# Side-chain replacements in a minibinder against methionyl-tRNA formyltransferase

The target was methionyl-tRNA formyltransferase from *Heliobacterium modesticaldum*.

Target sequence: MRLVFMGTPDFAVPTLEAIVAAGHEVALVVTRPDRPRGRGQKPQPSPVKEAALRLGLPVDHPACLDNEFVQKLKDLGVEAGVVVAFGRILPPRLLDAFPQRWINVHASLLPKYRGAAPIHRAVIDGEKETGITTMLMSEGLDEGDMLLKRSLAIGPDDTTGQVHDALAELGARLLVETLAAMEAGRLQPQPQDGSQASYAPMLARADEQVDWSAPAEAVHNRVRGMNPWPGAFTMDEGKILKILRGRLRHEGLPLPDPTGSAAHPGEILQIVGDEVAVATGAGVYWLSEVRPAGGKTMTAGAYARGRRIGPGFRFG

Starting binder sequence: MRRYYYFDGYEKERRGDEIEYTATFRDDDDDEPVTGTEYADADTDDDVNERAFLYYVFQYLYFDLN

In silico complex, binder last:
């Protein structure tokens, strides 16, 4: 099949590679322009542009998805479009030029987790599974008819980064299957049941802060859900402390009473080697890796020793 | 040193037929901001444009910047 591919970040790269490996012809790769970003604001190519150049594919960065761009795709003989984490709305003039031919790879089991942050939100919410949905693009964000789905288990200690990488590979395979079904005329688009929809809004700064009054399991889901990025945090006397890793259980050790008459949420209960037990609203969360403001990643135990804090100290 | 950028707001400015959105991102350990820019059609409703822009902001922050 002769395709246009639209995508930008690392998440989209496995899908571009899989399309080429499956023998499809990618007539054009569309990605964001090389715009100033990062420190120093130097132009940088996107991961998709880098992959396209390695694969010997033509690249474009149209400022506007206008009628001239639509005509360019027609002149190239494009039959369908694949969109993965592209970050731009496709206007009606583009969607209608190739009706029922715009396939998006979404990192949730739609209609659950529509929106910008489906991977983070599934992990933070403690979901036991997630997946990939391929769908037809529509004017509404993540509301188009579903084509194929495939689930992926989320383990109790999986991080968002681990789930992200697994979903990128699963999405690549499912998209190739979706294209094969399209070529065979076997796609049966299924409308989403909007009454079953849930939303995965963009992460805000407040979402990154640990709520010690929550149960320990919810604290764990936030810590692992923000790993490796953006990093959950707490406050140590007004200064940011990133909490990069922790765990619910400290096998073989007596636990302090996490809800004893004196324990407050966020209070250090015990320090055992490299780990620090912290009281929550229900249960104990053990910190193992932290990063203080202006410092390097270190064990929670080393941090507590260097700060000279221990049982009775309260993170806030 | 590993960076942990977060979104610190945006500005918009009409530029003819387009609206220029400029997002600011910051790292807790560094006061120098990083910016990202995207354009929207000035004829599209503001709330539609803002939702699309916040989708772009998350994609840029999560997949590109970090």
């Amino acid at each position: 099949m002769r395709l246009v591919f639209m995508g930008t970040p690392d998440f989209a790269v496995p899908t571009l590679e899989a399309i080429v490996a499956a023998g499809h012809e990618v007539a054009l790769v569309v990605t964001r322009p090389d715009r100033p970003r990062g420190r120093g604001q130097k132009p940088q190519p996107s991961p998709v542009k880098e992959a396209a150049l390695r694969l010997g594919l033509p690249v474009d960065h149209p400022a506007c998805l206008d009628n001239e761009f639509v005509q360019k795709l027609k002149d190239l003989g494009v039959e369908a479009g694949v969109v993965v984490a592209f970050g731009r709305i496709l206007p009606p003039r583009l969607l209608d030029a190739f009706p029922q031919r715009w396939i998006n790879v979404h990192a949730s089991l739609l209609p659950k987790y529509r929106g910008a942050a489906p991977i983070h939100r599934a992990v933070i919410d403690g979901e036991k599974e997630t997946g990939i949905t391929t769908m037809l693009m529509s004017e509404g964000l993540d509301e188009g008819d579903m084509l194929l789905k495939r689930s992926l288990a989320i383990g109790p200690d999986d991080t968002t980064g681990q789930v992200h990488d697994a979903l990128a590979e699963l999405g690549a395979r499912l998209l190739v299957e979706t294209l094969a079904a399209m070529e065979a005329g076997r796609l049966q688009p299924q409308p989403q049941d909007g009454s079953q929809a849930s939303y995965a809004p963009m992460l805000a700064r407040a979402d990154e802060q640990v709520d010690w009054s929550a149960p320990a399991e919810a604290v764990h889901n936030r810590v692992r859900g923000m790993n490796p990025w953006p990093g959950a945090f707490t406050m140590d006397e007004g200064k940011i402390l990133k909490i990069l890793r922790g765990r619910l259980r400290h096998e073989g050790l007596p636990l302090p009473d996490p809800t004893g008459s004196a324990a407050h949420p966020g209070e250090i209960l015990q320090i055992v080697g490299d780990e620090v037990a912290v009281a929550t609203g229900a249960g104990v969360y053990w910190l193992s890796e932290v990063r203080p403001a202006g410092g390097k990643t270190m064990t929670a135990g080393a941090y507590a020793r260097g700060r000279r804090i221990g049982p009775g100290f309260r993170f806030g | 040193m590993r960076r942990y950028y977060y979104f610190d707001g945006y500005e918009k400015e009409r530029r003819g037929d387009e609206i220029e959105y400029t997002a600011t991102f910051r790292d807790d350990d560094d006061d120098e901001p990083v910016t990202g820019t995207e354009y929207a059609d000035a004829d599209t409703d503001d709330d539609v444009n803002e939702r699309a822009f916040l989708y772009y902001v998350f994609q840029y922050l999560y997949f590109d910047l970090n």

All structures and binding effects described here were inferred by computation, and none was measured.

## 1. Tyr55Lys

Tyr55, in the binder's helix, lay against the target's loop residues Gly115 and Ala116. The predicted effect of lysine was an increase in binding, and this variant became the incumbent. Lys55 kept those contacts, reached target Leu141 and formed a salt bridge with Asp142. Its long aliphatic stem and charged tip probably suited a site with an acid beside nonpolar surface.

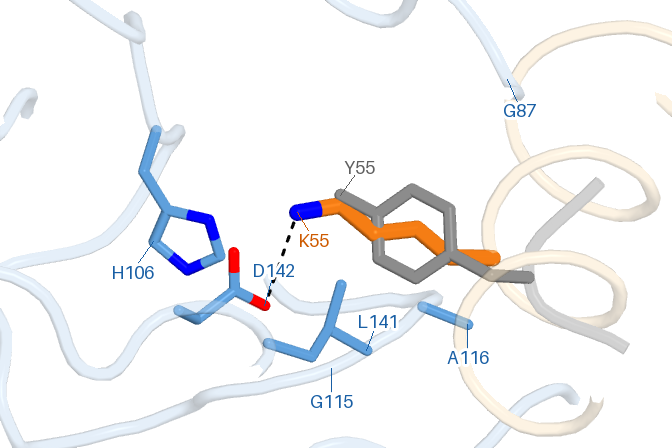
Tyr55Lys, with the old side chain gray, the new one orange, and target residues including Leu141 and Asp142 blue. The close-ups each come from a single predicted structure, whose polar contacts are dashed; the text follows the consensus of the predictions, so the two can differ.

## 2. Lys55Leu

Leucine next replaced the lysine paired with target Asp142. Checked in silico, the variant looked like a downgrade, so Lys55 stayed. Leu55 rested against target Gly87 instead of the lysine's partners, suggesting that hydrophobicity could not substitute for reach and charge.

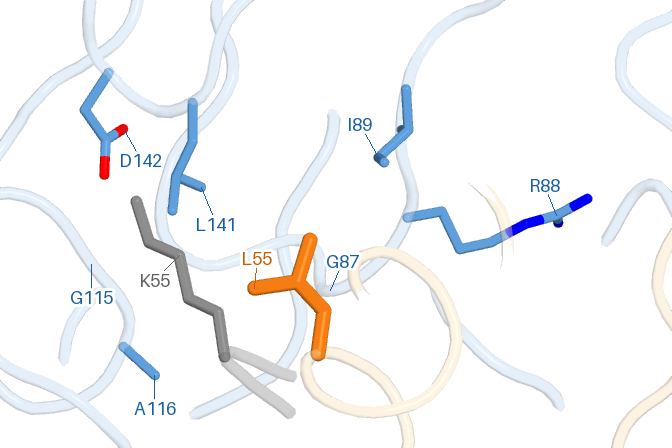
Lys55Leu with target Gly87, Leu141 and Asp142.

## 3. Asp29Thr

Asp29, in a binder loop, formed a salt bridge with target Arg291, touched Ala293 and hydrogen-bonded to the Gly294 backbone. Compared with the incumbent, threonine produced looser predicted binding and was dropped. It lay against Ala293 and Gly294 but made neither polar interaction, which probably explained the loss.

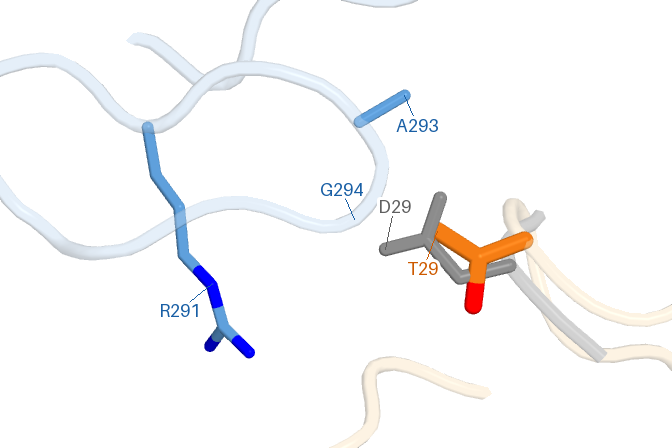
Asp29Thr with target Arg291, Ala293 and Gly294.

## 4. Arg51Met

The binder's helical Arg51 only grazed target Leu141. With methionine, computed binding decreased, and arginine was retained. Met51 made fuller contact with Leu141, while binder Tyr56 lost its hydrogen bond to target Arg32. The local contacts did not explain the result.

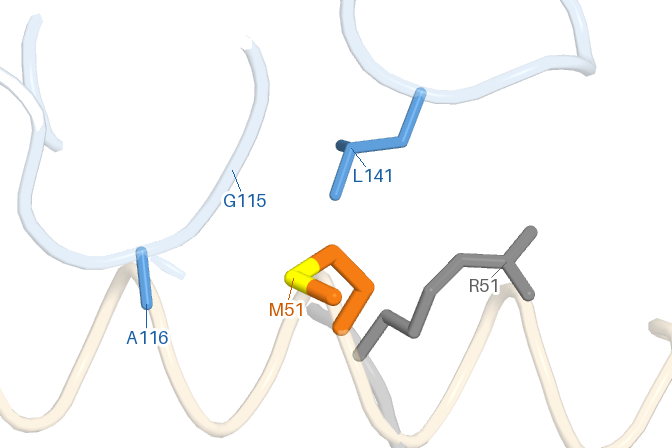
Arg51Met with target Gly115, Ala116 and Leu141.

## 5. Tyr4Val

Tyr4, in the binder's N-terminal loop, nestled among target Pro230, Lys242, Leu244 and Arg291. Modelling made valine look like a step backward, and it was discarded. Val4 scarcely reached this patch, apparently being too short to cover the surface that the aromatic ring had spanned.

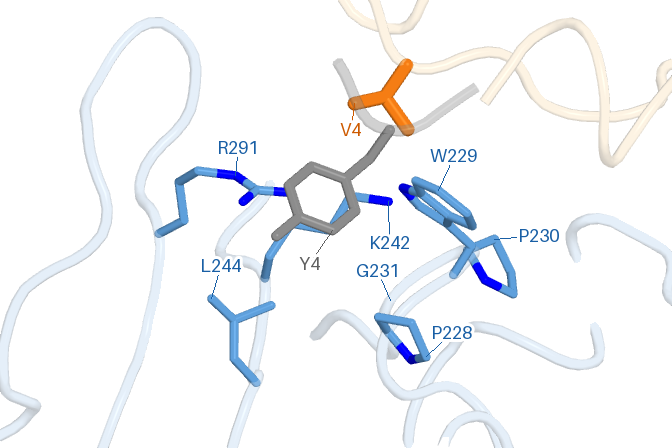
Tyr4Val with target Pro230, Lys242, Leu244 and Arg291.

## 6. Met1Thr

The binder's first residue, Met1, leaned on target Lys296. Threonine gave about the same predicted binding as the incumbent, which stood. Thr1 merely brushed target Arg291, so the methionine contact seemed to contribute little.

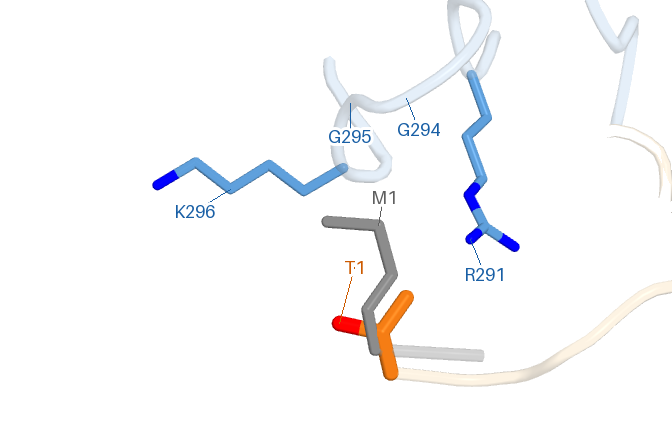
Met1Thr with target Arg291 and Lys296.

## 7. Phe58Tyr

Phe58, on the binder's helix, contacted target Ala116, Ala117, His120, Met202 and Leu203. Predicted binding increased with tyrosine, which was carried forward. The ring kept all these neighbours except Leu203 and gained a hydrogen bond to His120, against which binder Tyr62 now also settled. Adding a polar group while preserving the aromatic packing plausibly outweighed the hydrogen bonds lost elsewhere by binder Tyr56 and Tyr62.

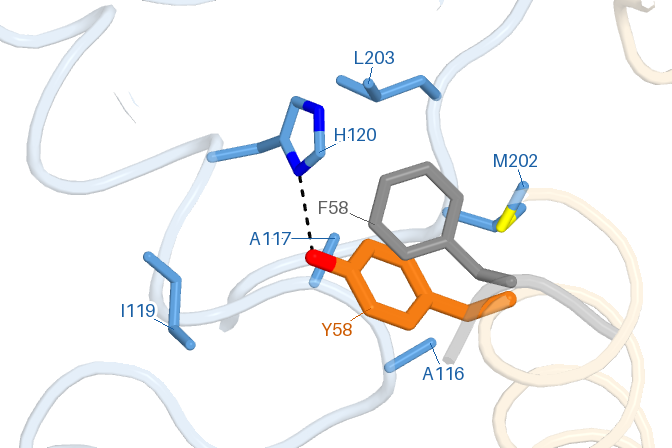
Phe58Tyr with target Ala116, Ala117, His120 and Met202.

## 8. Gln59Asn

The binder's helical Gln59 skimmed target Thr8, Pro9 and the loop from Ala85 to Gly87. In silico, asparagine looked like an even trade and was not adopted. The shorter amide hydrogen-bonded to the Ala85 backbone, perhaps gaining no more than it paid to shed water.

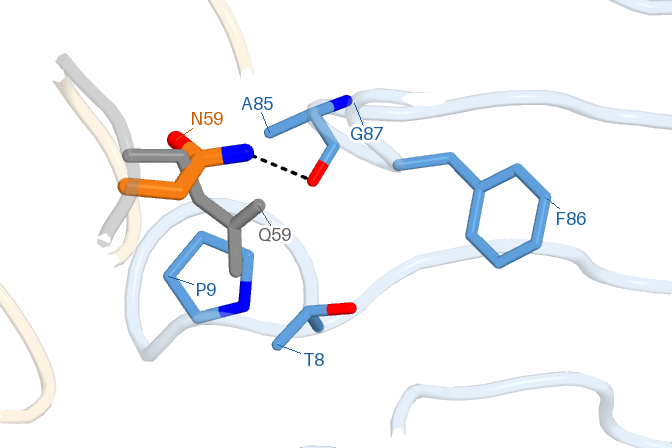
Gln59Asn with target Thr8, Pro9 and Ala85.

## 9. Met1Glu

In the current incumbent, binder Met1 lay against target Gly294 and Gly295. Glutamate produced roughly equivalent modelled binding, and methionine remained. Glu1 contacted target Lys296 and formed a salt bridge with Arg291, but a chain end may be too mobile to profit from such pairing.

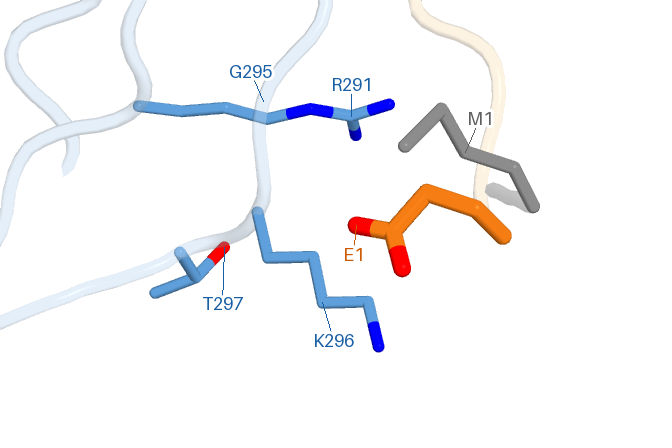
Met1Glu with target Arg291 and Lys296, the old binder superimposed on the new pose.

## 10. Phe7His and Tyr58Phe

Binder Phe7, on the first strand, shared target Met202 with Tyr58, which also touched Ala116 and Ala117 and hydrogen-bonded to His120. Together the replacements caused a large decrease in predicted binding and were rejected. The binder could not be placed reliably, so no new contacts could be assigned. Because Phe58 had been tolerated earlier, the likelier cause was polar histidine replacing a hydrophobic ring beside Met202.

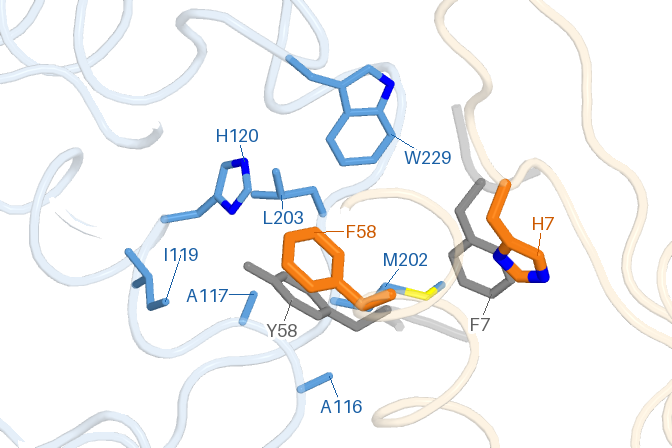
Phe7His and Tyr58Phe with target Ala116, His120 and Met202.

## 11. Glu38Asn and Val48Leu

Glu38, on the binder's third strand, formed a salt bridge with target Arg88, while helical Val48 hardly reached target Glu139. The pair looked like an upgrade in the calculations, and both entered the incumbent.

The binder shifted on the target. Asn38 hydrogen-bonded to the backbone of target Phe86 and Gly87, as a neutral amide readily can, and the longer Leu48 met target Ile89. Binder Arg3, Asp17 and Glu18 gained contacts with target Trp229, Cys64 and Ala63, respectively, although Tyr58 lost its hydrogen bond to His120. This variant alone could not apportion the credit.

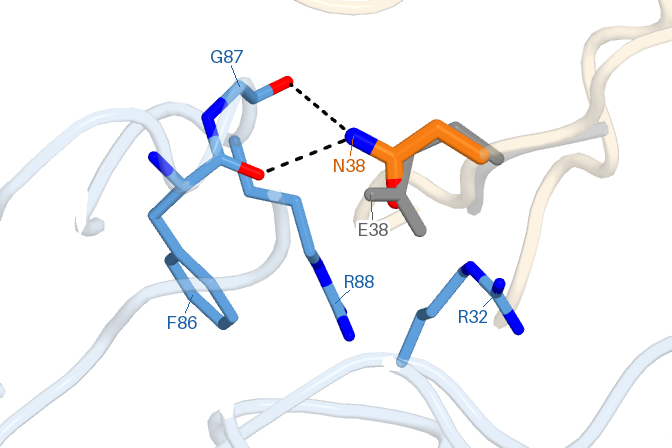
Glu38Asn with target Phe86, Gly87 and Arg88, the old binder superimposed on the new pose.

## 12. Thr44Ile

Thr44, in a binder loop, also touched target Ile89. Isoleucine was predicted to bind about as well, leaving the incumbent unchanged. It extended the contact to target Pro91, but extra nonpolar surface here apparently added little.

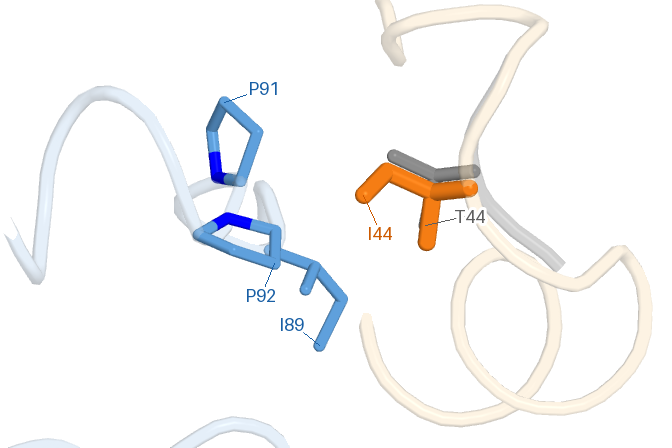
Thr44Ile with target Ile89 and Pro91.

## 13. Leu48Val

Binder Leu48, seated against target Ile89, was returned to valine while Asn38 remained. Computed binding fell sharply, so leucine was kept. Val48 made only glancing contact with target Ile89, Glu139 and Leu141, and the contacts recently gained by binder Arg3, Asp17 and Glu18 disappeared. Leucine's extra reach therefore seemed to support the shifted pose, at least alongside Asn38.

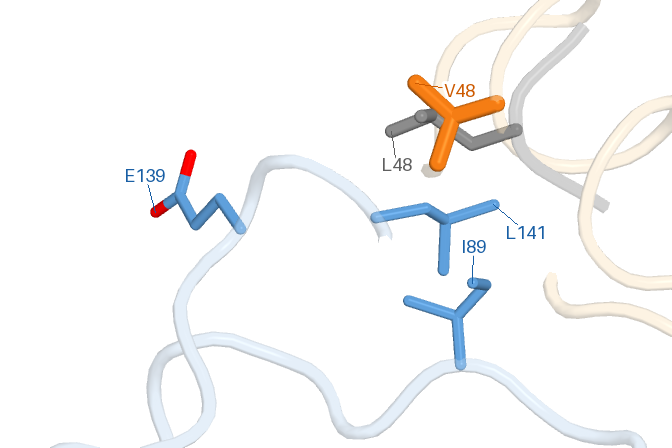
Leu48Val with target Ile89, Glu139 and Leu141.

## 14. Asp29Gln

Binder Asp29 still paired with target Arg291 and the Gly294 backbone. Modelled glutamine looked like a downgrade and was set aside. It hydrogen-bonded to the backbone of target Gly295 and touched Arg291, but could form no salt bridge. As with threonine, the missing negative charge was the likely cost.

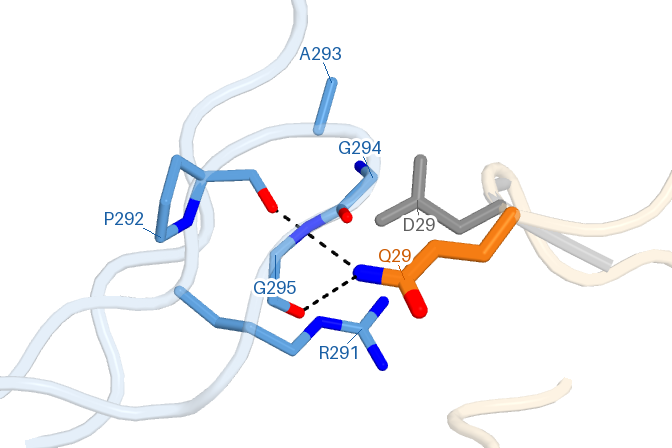
Asp29Gln with target Arg291, Gly294 and Gly295.

## 15. Tyr60Phe and Asn66Gln

The binder's helical Tyr60 rested on target Pro9, Phe11 and Ala85, whereas terminal Asn66 only brushed target Arg37 and Trp229. Relative to the incumbent, the pair produced looser predicted binding, and neither was kept. Phe60 retained only a faint contact with Pro9, and Gln66 found no consistent partner. The hydroxyl may have helped seat the ring, but neither replacement was tested alone.

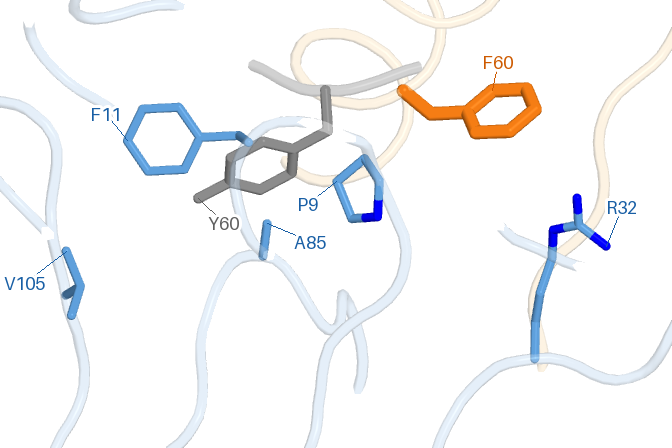
Tyr60Phe with target Pro9, Phe11 and Ala85.

## The resulting design and the target's preferences

The best design was variant 11, carrying Glu38Asn, Val48Leu, Tyr55Lys and Phe58Tyr. It was predicted to bind far better than the starting design, and its interface was modelled with confidence.

Final binder sequence: MRRYYYFDGYEKERRGDEIEYTATFRDDDDDEPVTGTNYADADTDDDLNERAFLKYVYQYLYFDLN

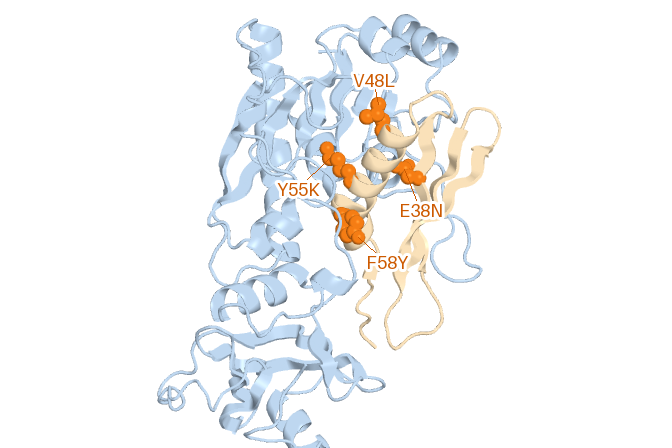
The final complex, with the target pale blue, the binder pale orange and the replaced side chains as orange spheres.

Along the binder's helix, the predictions favored leucine at 48 to reach target Ile89, lysine at 55 to pair with Asp142, and tyrosine at 58 against Ala116, Ala117 and Met202. In the final pose, Tyr58 hydrogen-bonded to the target's Leu203 backbone. Arginine was preferred to methionine at 51, for unclear reasons.

Outside the helix, they favored a large aromatic residue at binder position 4 and an acid at 29, both beside target Arg291. Support for binder Phe7, Asn38 and Tyr60 came from paired replacements and was less direct, while positions 1, 44 and 59 were indifferent to the changes tried.

The predictions argued against shortening the side chains at 4 and 48 or removing the charges at 29, 51 and 55. They also cautioned against counting every new contact as progress, since an added hydrogen bond, salt bridge or hydrophobic contact could each leave expected binding about the same.